The binding site on this anti-sigma factor antagonist from Streptosporangiaceae posed a problem of mixed chemistry. Its largely helical surface carried several arginines, each a flexible hydrocarbon stalk with a positive tip, alongside alanines, an asparagine and a tyrosine. An antibody Fv had to cover the nonpolar parts while leaving the polar groups either paired or in water. All structures and binding outcomes described here were predicted by computer, and none was measured.

Target sequence: MNAIDTLPRSAVNATSPTLVHLSGDIDIATGPALRRRLMNTLAYSTGLLVLDLSQVTFCGAAGLGLLVGVQSRARARGITLALTRVPANVDRVLRLSGLAPHFPTTP

Starting Fv: VH: EVQLVQSGAEVKKPGESLKISCKGSGYSFTNYSIAWVRQMPGKGLEWMGMIFPFDGVTRYSPSFQGQVTISADKSITTAYLQWSSLKASDTAMYYCARANFWLFGYLDYWGQGTLVTVSS VL: DIVMTQTPLSSPVTLGQPASISCRSSQSLVIPYDDNALSWLQQRPGQPPRLLIYKASNRFSGVPDRFSGSGAGTDFTLKISRVEAEDVGVYYCMQGLHFPFTFGGGTKVEIK

The predicted pose of the binder on its target:
């Protein structure tokens, strides 16, 4: 069962969820372009946006800020933002920063 | 400078196909969505749908879903709107516009419009 | 769909006098940091629309300061402090928060 099948019914009720694969480092150098991409993608999402982090190698403070900002914008549009396949190093940073409760995830 | 240049006016008969174009220049084409907006003669503006040229994903307003096809060719920085079978009710002015979604979906630069006339 | 209702439908104005256009949305357009996902467009006769105001109150590049936007939530206003001949046209509000994005019905500003 993939992450989409385990998400809340309201998130998948109308249409297929949007899945975005992220990769590489998420930092101050890469963040602005990624933010623009995700803000555009969010405009096409219906109920659920899932970020697949399996290929993310690094997520610094700028990356965490980007995730918080995208979630805030998703919430304003009534869209649930969820994370999937979170690498151990990113999961650790989310937990240590106190941000883990703000992001629904699946193992 | 940002420009959106649309293809020229079209006169068609019902049942004919049509593909009109919108060429963007002066900006990074794949960083912004392109919206298509219809204006029927003497009427207001209607959002038809949009495309994100980065990955080609589209979204259509429910009134236009299945009625038109939106596409893009990022190698020539061009978006398209096409009909497989025109109706007389498709007579209208069609605009393309660049969407800025960082700031919640406003249309900052507009093409000059393409007049499509469909009559017997 | 969010319905955007503009009033008045037509606004005849004496040159040099102010004009005021209202736009009401069927749902709140509030977004983070007390911004609003509302824009104003101007369409002069025979021309494409152009952006005047975004985020309810921010003037777009090249827009004269006689144009101002205000409001929040569901109620928004576009004001022209002193109407000039070039301001003749139809003005539209647009919401950019909830898909499908929708326009108001338009307000025609004309010189009487």
């Amino acid at each position: 069962m993939n992450a989409i099948d385990t998400l809340p019914r309201s998130a998948v009720n109308a249409t297929s969820p949007t899945l975005v694969h992220l990769s590489g480092d998420i930092d101050i150098a890469t963040g602005p372009a990624l933010r623009r991409r995700l803000m555009n993608t969010l405009a096409y999402s219906t109920g659920l946006l899932v970020l697949d982090l399996s290929q993310v190698t690094f997520c610094g403070a700028a990356g965490l800020g980007l995730l918080v900002g995208v979630q805030s914008r998703a919430r304003a549009r009534g869209i649930t933002l969820a994370l999937t396949r979170v690498p151990a190093n990113v999961d650790r940073v989310l937990r240590l920063s106190g941000l883990a409760p703000h992001f629904p995830t699946t193992p | 400078e940002v420009q959106l240049v649309q293809s020229g006016a079209e006169v068609k008969k019902p049942g004919e196909s049509l593909k009109i174009s919108c060429k963007g220049s002066g900006y990074s084409f794949t960083n912004y969505s392109i919206a298509w907006v219809r204006q029927m003669p003497g009427k207001g503006l209607e959002w038809m749908g949009m495309i994100f040229p980065f990955d080609g994903v589209t979204r259509y307003s429910p009134s236009f879903q299945g009625q038109v096809t939106i596409s893009a060719d990022k190698s020539i920085t061009t978006a398209y709107l096409q009909w497989s079978s025109l109706k007389a009710s498709d007579t209208a002015m069609y605009y393309c516009a660049r969407a800025n979604f960082w700031l919640f979906g406003y249309l900052d630069y507009w093409g000059q419009g393409t007049l499509v006339t469909v009559s017997s | 769909d969010i319905v955007m209702t503009q009033t008045p439908l037509s606004s005849p104005v004496t040159l040099g006098q102010p004009a005021s256009i209202s736009c009401r949305s069927s749902q709140s357009l509030v977004i983070p940091y007390d911004d609003n996902a509302l824009s104003w467009l101007q369409q002069r006769p025979g021309q494409p629309p152009r952006l005047l105001i975004y985020k309810a109150s921010n003037r777009f590049s090249g827009v004269p300061d006689r144009f101002s936007g205000s409001g929040a939530g569901t109620d928004f206003t576009l004001k022209i402090s002193r109407v000039e001949a070039e301001d003749v046209g139809v003005y539209y509000c647009m919401q950019g928060l909830h898909f499908p994005f929708t326009f108001g019905g338009g307000t025609k500003v004309e010189i009487k």

Residues are numbered sequentially along each chain, not by an antibody scheme. In the starting design, heavy S33, M50, I51, F52, V57 and R59 gathered around target Y44, while heavy N31 and S33 hydrogen-bonded to target N40. The CDR-H3 loop reached target R35, N40, A43 and R73, and the light chain met target S72, A76 and R77. Each new design was made from the running best and compared with it.

As far as predicted binding went, the first substitution, heavy W102F in CDR-H3, was beneficial. The tryptophan had rested against target R35 and made a backbone hydrogen bond to target R73, and phenylalanine preserved both interactions. Either flat ring can lie along an arginine. The smaller one may have fitted more comfortably, although the contacts did not explain the gain. This design became the running best.

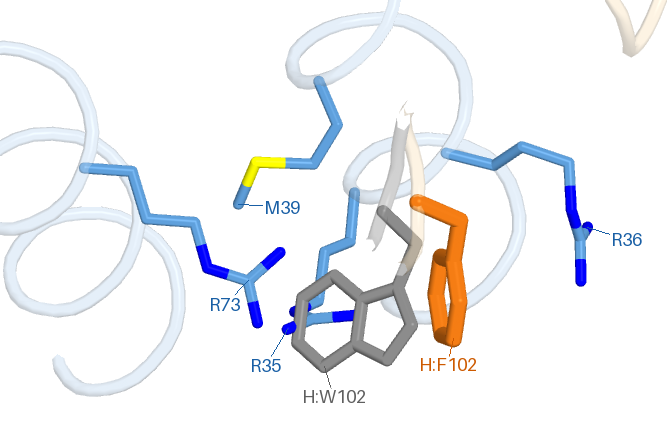
Heavy W102F is shown with the old side chain in gray, the new one in orange, and target R35, R36, M39 and R73 in blue. These views use one predicted model apiece and draw its polar contacts as dashes; the discussion ignores those that don't recur across predictions.

The heavy F102I variant was predicted to bind far less strongly. Isoleucine lay against target R36, giving up the contact with target R35 and the backbone bond to target R73, and the light chain lost contacts with target A76 and R77. Since both aromatic residues had held the original arrangement, a flat face seemed to matter more than hydrophobicity alone. Phenylalanine stayed.

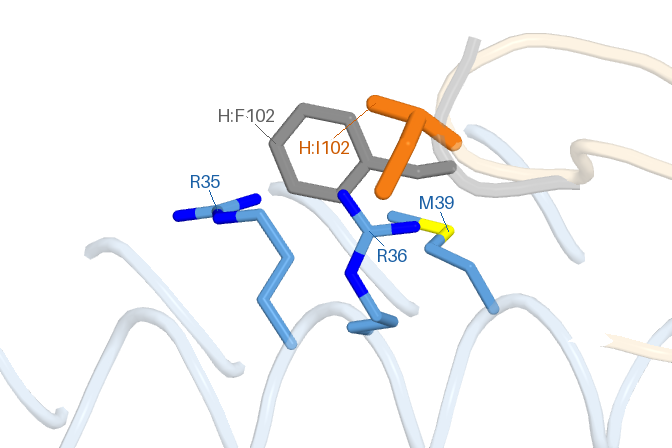
Heavy F102I is shown beside target R35, R36 and M39.

Introducing heavy F52D into CDR-H2 sharply lowered the computed affinity. The phenylalanine had spanned target R37, N40 and Y44, with a backbone hydrogen bond to the tyrosine, whereas the variant could not be placed reliably on the target. A carboxylate might in principle pair with the nearby arginine, but it apparently could not replace the ring's broad surface.

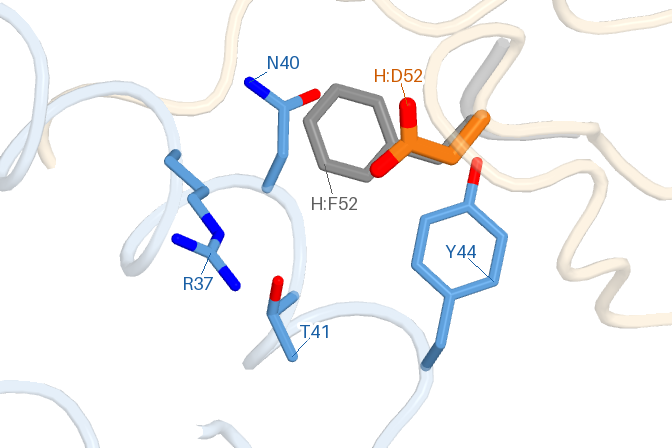
Heavy F52D is overlaid on the earlier pose, with target R37, N40, T41 and Y44.

For heavy R59W, also in CDR-H2, the prediction was that binding fell steeply. Arginine had lain against target Y44 while hydrogen-bonding to the backbone of target A43 and S45. With tryptophan, no dependable binding geometry emerged. A rigid indole with a single donor presumably could not reach the backbone as the flexible arginine had.

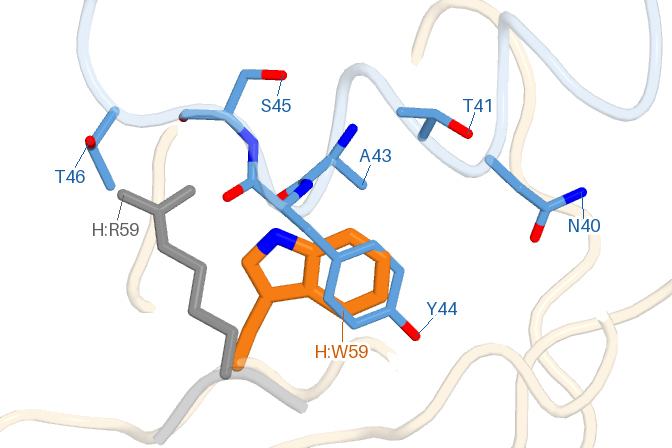
Heavy R59W is overlaid on the earlier pose, near target A43, Y44, S45 and T46.

The modelled affinity of heavy F52D/L103D was far lower than that of the running best. Heavy L103, in CDR-H3, had made no persistent target contact, and the double variant had no well-defined pose. Loss of the heavy F52 ring had already been damaging alone, so this design said little about its companion substitution.

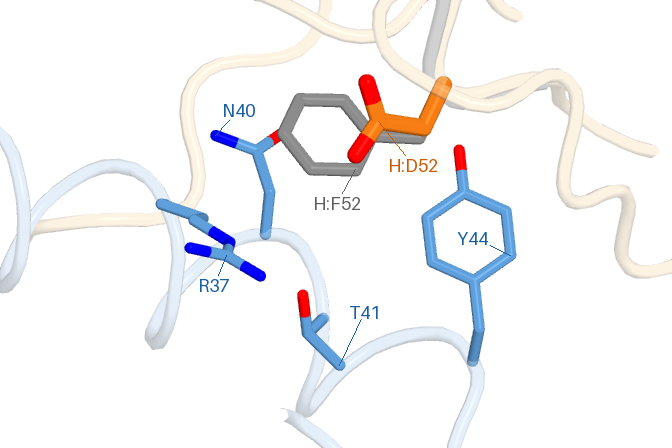
Heavy F52D from the double variant is overlaid on the earlier pose, with target R37, N40, T41 and Y44.

Heavy T58Q was computed to be strongly detrimental. This CDR-H2 threonine had only grazed target Y44, yet the glutamine variant could not be positioned with confidence. Direct contact did not account for so large an effect. The threonine may have supported the local conformation that presented heavy V57 and R59 to the tyrosine.

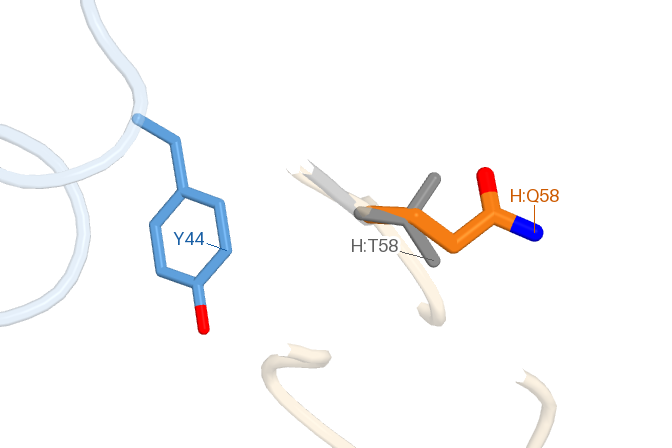
Heavy T58Q is overlaid on the earlier pose, beside target Y44.

Taken alone, heavy L103D was beneficial to predicted binding. Neither leucine nor aspartate held a steady contact with the target. Elsewhere, light P32 gained packing against target R73, while heavy F102 lost its backbone bond to that residue. A negative charge plausibly suited the arginine-rich surroundings better than an unengaged leucine, though the contacts did not establish this. The substitution joined heavy W102F in the running best.

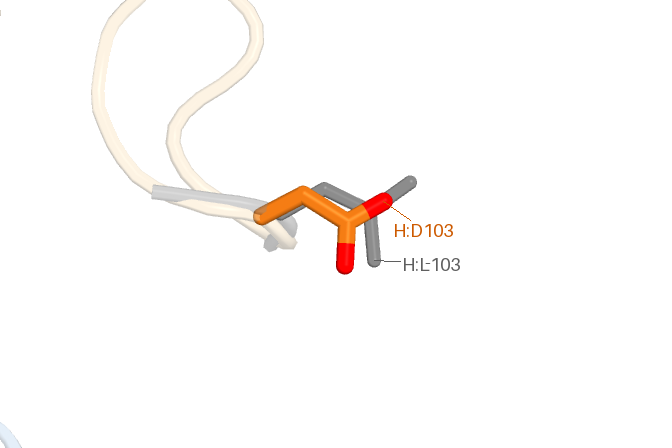
Heavy L103D is shown with no target residue close enough to be drawn.

The light G96L/L97T variant, altered in CDR-L3, was expected to bind about as strongly as the running best. Both positions kept their backbone hydrogen bonds to target R77, which may explain the tolerance for new side chains. Threonine gave up the leucine's packing on target A76 and R77, and light H98 also left target R77. In apparent compensation, light P32 met target A76, heavy S33 packed against target Y44, and heavy R59 bonded to target T46. The pair was not carried forward.

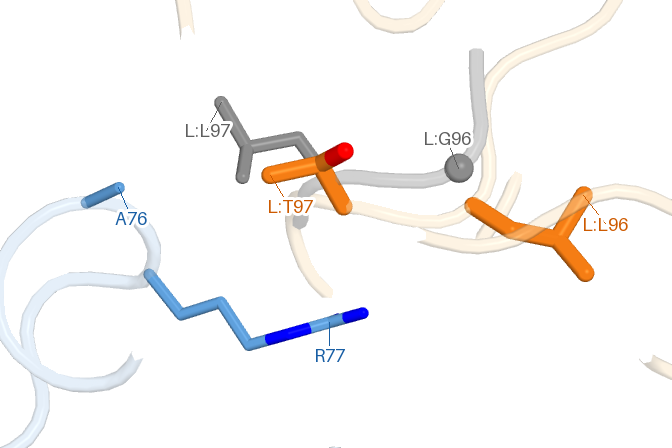
Light G96L/L97T is shown with target A76 and R77.

Introducing heavy G105E into CDR-H3 greatly lowered the predicted affinity. Glycine had only brushed target R77, and the glutamate variant gave no trustworthy pose. Glycine permits tight spacing and unusual backbone angles, either of which the loop may have needed. Negative charge was evidently not helpful everywhere, even opposite so many arginines.

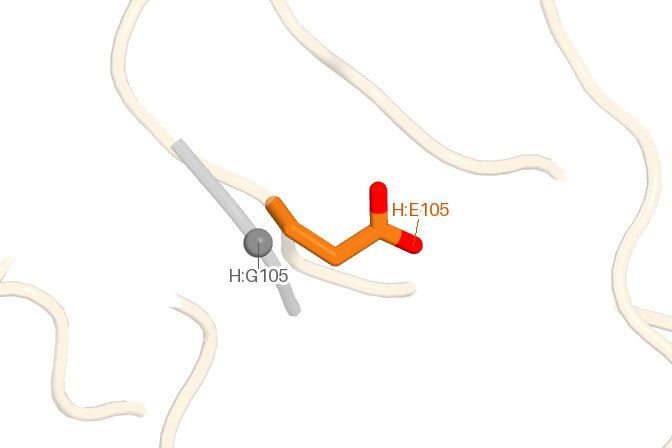
Heavy G105E is shown with no target residue near enough to appear.

The call for heavy V57W was that modelled binding dropped far below the running best. This CDR-H2 valine had sat against target Y44, and with tryptophan the placement of the Fv became uncertain. The tyrosine was already closely surrounded, so a large indole probably crowded it or its neighbours.

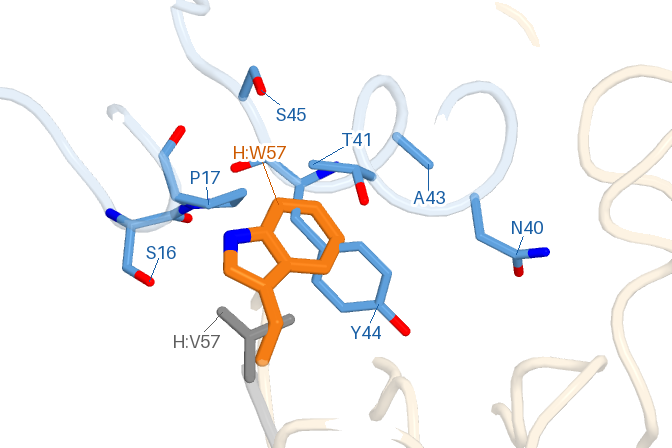
Heavy V57W is overlaid on the earlier pose, with target residues including S16, P17, A43 and Y44.

Compared with the running best, heavy Y32L in CDR-H1 had a much lower computed affinity. The tyrosine by then made only glancing contact with target N40, as did the leucine. The losses lay elsewhere: heavy S33 gave up its backbone bond to target N40, and heavy F52 came away from target R37. The ring thus appeared to help position other binding residues.

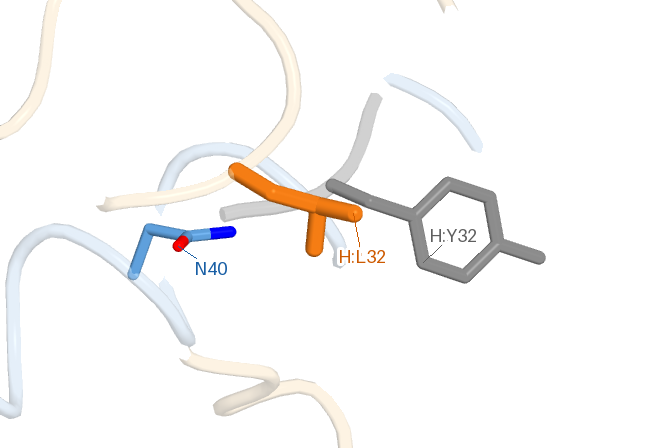
Heavy Y32L is shown beside target N40.

For heavy F101V/light Y33N, the computed verdict was severely detrimental. In CDR-H3, valine still touched target N40 and A43 as phenylalanine had, while in CDR-L1 asparagine lost the tyrosine's faint contact with target R73. Heavy F102 gained target M39, but heavy S33 lost its hydrogen bonds to target N40 and light P32 left target S72. The disturbed bonding around the target asparagine was a plausible cause, although this design could not separate the substitutions.

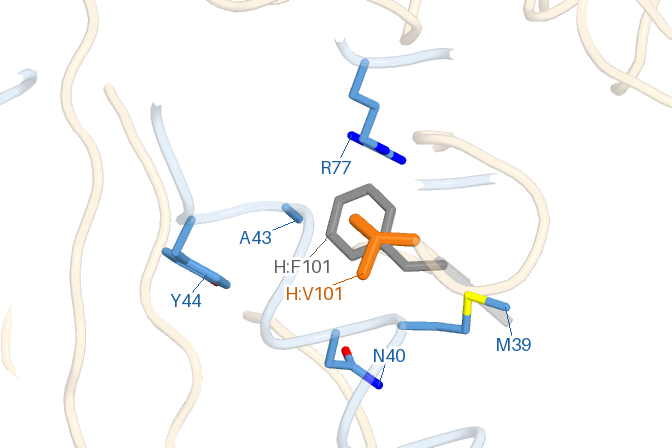
Heavy F101V from the double variant is shown with target M39, N40, A43, Y44 and R77.

In terms of predicted binding, heavy S33F/V57I was highly detrimental. The small CDR-H1 serine had hydrogen-bonded to target N40 and Y44, and the valine had flanked the same tyrosine. No reliable complex was obtained for the variant. Phenylalanine removed a hydroxyl, and both substitutions added bulk to a close-fitting region, so either could have contributed.

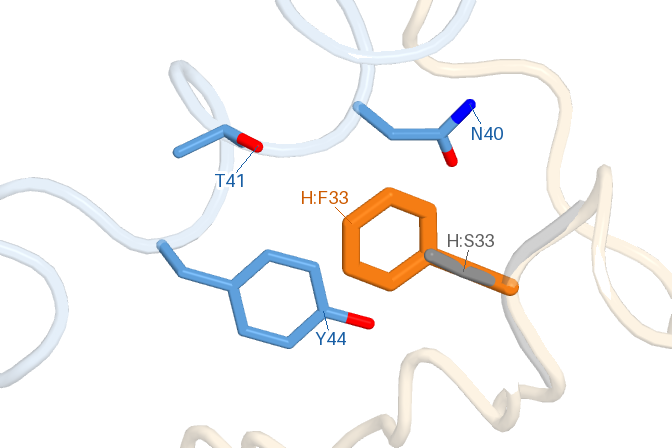
Heavy S33F is overlaid on the earlier pose, with target N40, T41 and Y44.

The heavy F101I variant was expected to bind much less strongly. The phenylalanine's packing across target N40 and A43 gave way to an unresolved pose. Isoleucine is comparably hydrophobic, but it branches next to the backbone and probably lacked the reach and flatness needed against this helix.

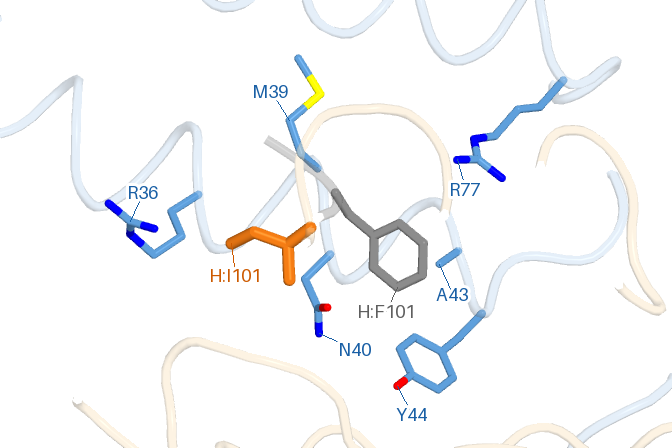
Heavy F101I is shown with target R36, M39, N40, A43, Y44 and R77.

Introducing heavy R59K lowered the modelled affinity by a wide margin. Lysine kept the positive charge and the packing against target Y44, but made none of the arginine's hydrogen bonds to the target backbone. Contacts with target R36, A76 and R77 were also lost, while new ones formed with target M39 and A43. Together with the tryptophan result, this suggested that the position depended on arginine's planar array of hydrogen-bond donors.

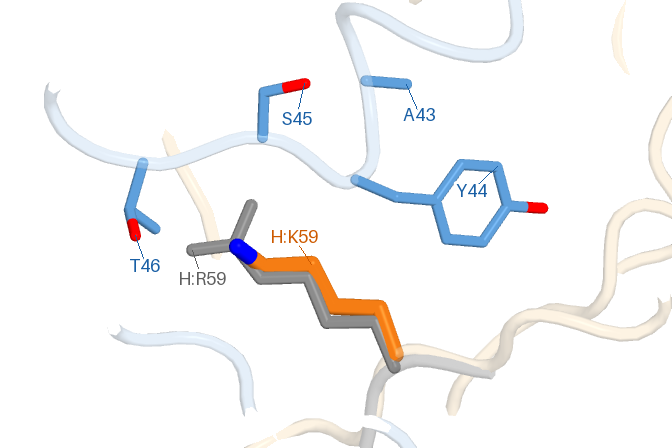
Heavy R59K is shown with the earlier Fv overlaid on the new pose, beside target A43, Y44, S45 and T46.

For heavy F101V by itself, the call was that predicted binding went sharply down. Without the ring over target N40 and A43, the Fv had no convincing placement. This substitution could therefore have accounted for the earlier result with light Y33N, and it strengthened the inference that beta-branched aliphatic residues were poor replacements here.

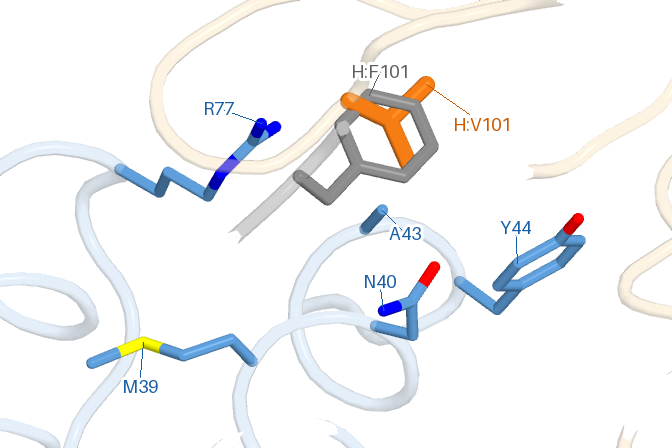
Heavy F101V is shown with target M39, N40, A43, Y44 and R77.

The computed affinity of heavy V57F/light F101Y was far below that of the running best. The heavy-chain valine had flanked target Y44, while light F101, in CDR-L3, had only skimmed target R77. The variant's pose was uncertain. Crowding at heavy position 57 would fit the earlier designs carrying tryptophan or isoleucine there, but an effect of the added light-chain hydroxyl could not be excluded.

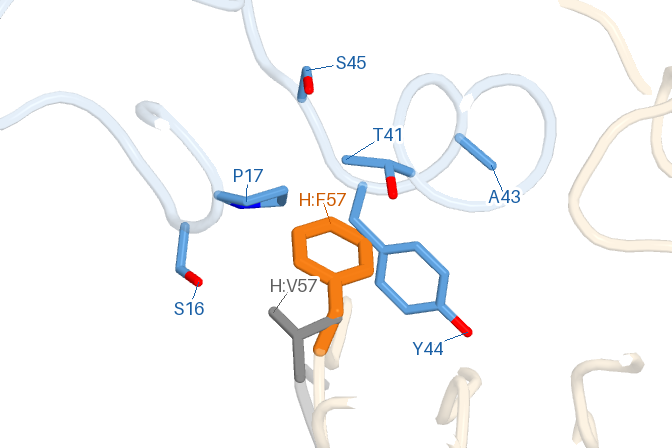
Heavy V57F is overlaid on the earlier pose, with target S16, P17, T41, A43, Y44 and S45.

For heavy F104D/light Y33N, the predicted effect was beneficial. The CDR-H3 phenylalanine had lain against target R73, A76 and R77, whereas aspartate only grazed target R77. Light position 33 kept a faint contact with target R73. Heavy D103 gained packing and a backbone hydrogen bond to target R73, and heavy S33 settled against target Y44, although light G96 lost its backbone bond to target R77. Removing the rings may have let the now more acidic loop approach the target arginines, but neither substitution could be credited alone. Both were kept.

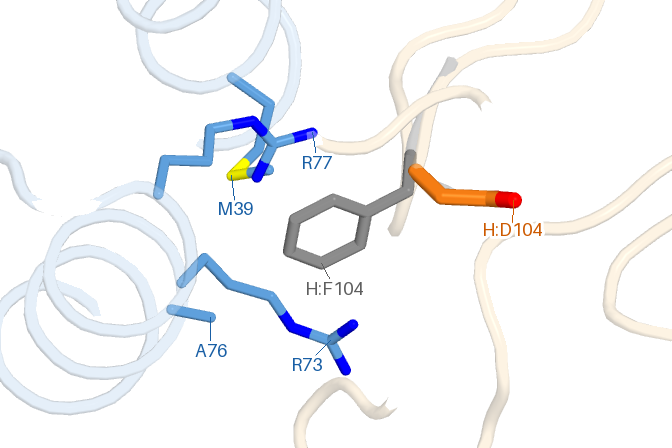
Heavy F104D from the double variant is shown with target M39, R73, A76 and R77.

The best design overall carried heavy W102F/L103D/F104D and light Y33N, and was predicted to bind far more strongly than the starting Fv. In its confidently modelled interface, heavy D103, which had lacked a steady partner when introduced, formed salt bridges with target R35 and R73.

Final Fv: VH: EVQLVQSGAEVKKPGESLKISCKGSGYSFTNYSIAWVRQMPGKGLEWMGMIFPFDGVTRYSPSFQGQVTISADKSITTAYLQWSSLKASDTAMYYCARANFFDDGYLDYWGQGTLVTVSS VL: DIVMTQTPLSSPVTLGQPASISCRSSQSLVIPNDDNALSWLQQRPGQPPRLLIYKASNRFSGVPDRFSGSGAGTDFTLKISRVEAEDVGVYYCMQGLHFPFTFGGGTKVEIK

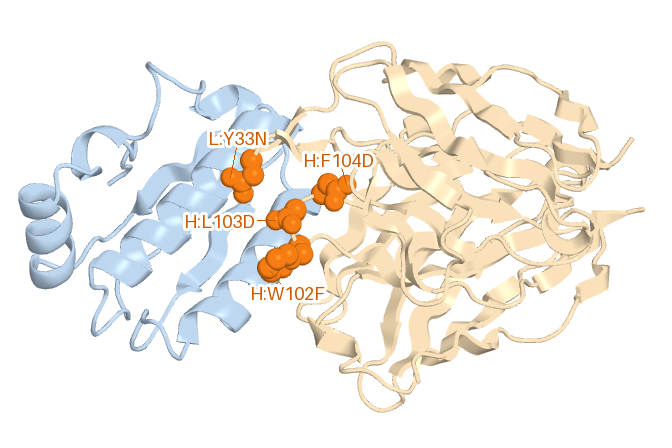
The whole final complex is shown with the target in pale blue, the Fv in pale orange, and the side chains that differ from the start as orange spheres.

The predictions favored a close-fitting heavy-chain core around target N40, A43 and Y44: a small hydrogen-bonding serine at heavy 33, aromatic rings at heavy 52 and 101, a compact valine at heavy 57, and arginine at heavy 59 to reach the target backbone. Toward target R35 and R73, they favored phenylalanine at heavy 102 and aspartate at heavy 103, with a further aspartate at heavy 104 when paired with asparagine at light 33. Light P32, L97 and H98 covered the patch from target S72 to R77, where CDR-L3 tolerated some change. The predictions argued against added bulk around target Y44, aliphatic replacements for the rings at heavy 32, 101 and 102, and longer side chains at heavy T58 and G105, despite their slight contact. Negative charge suited this arginine-rich target at selected CDR-H3 positions, but not in place of the heavy F52 ring or the loop's glycine.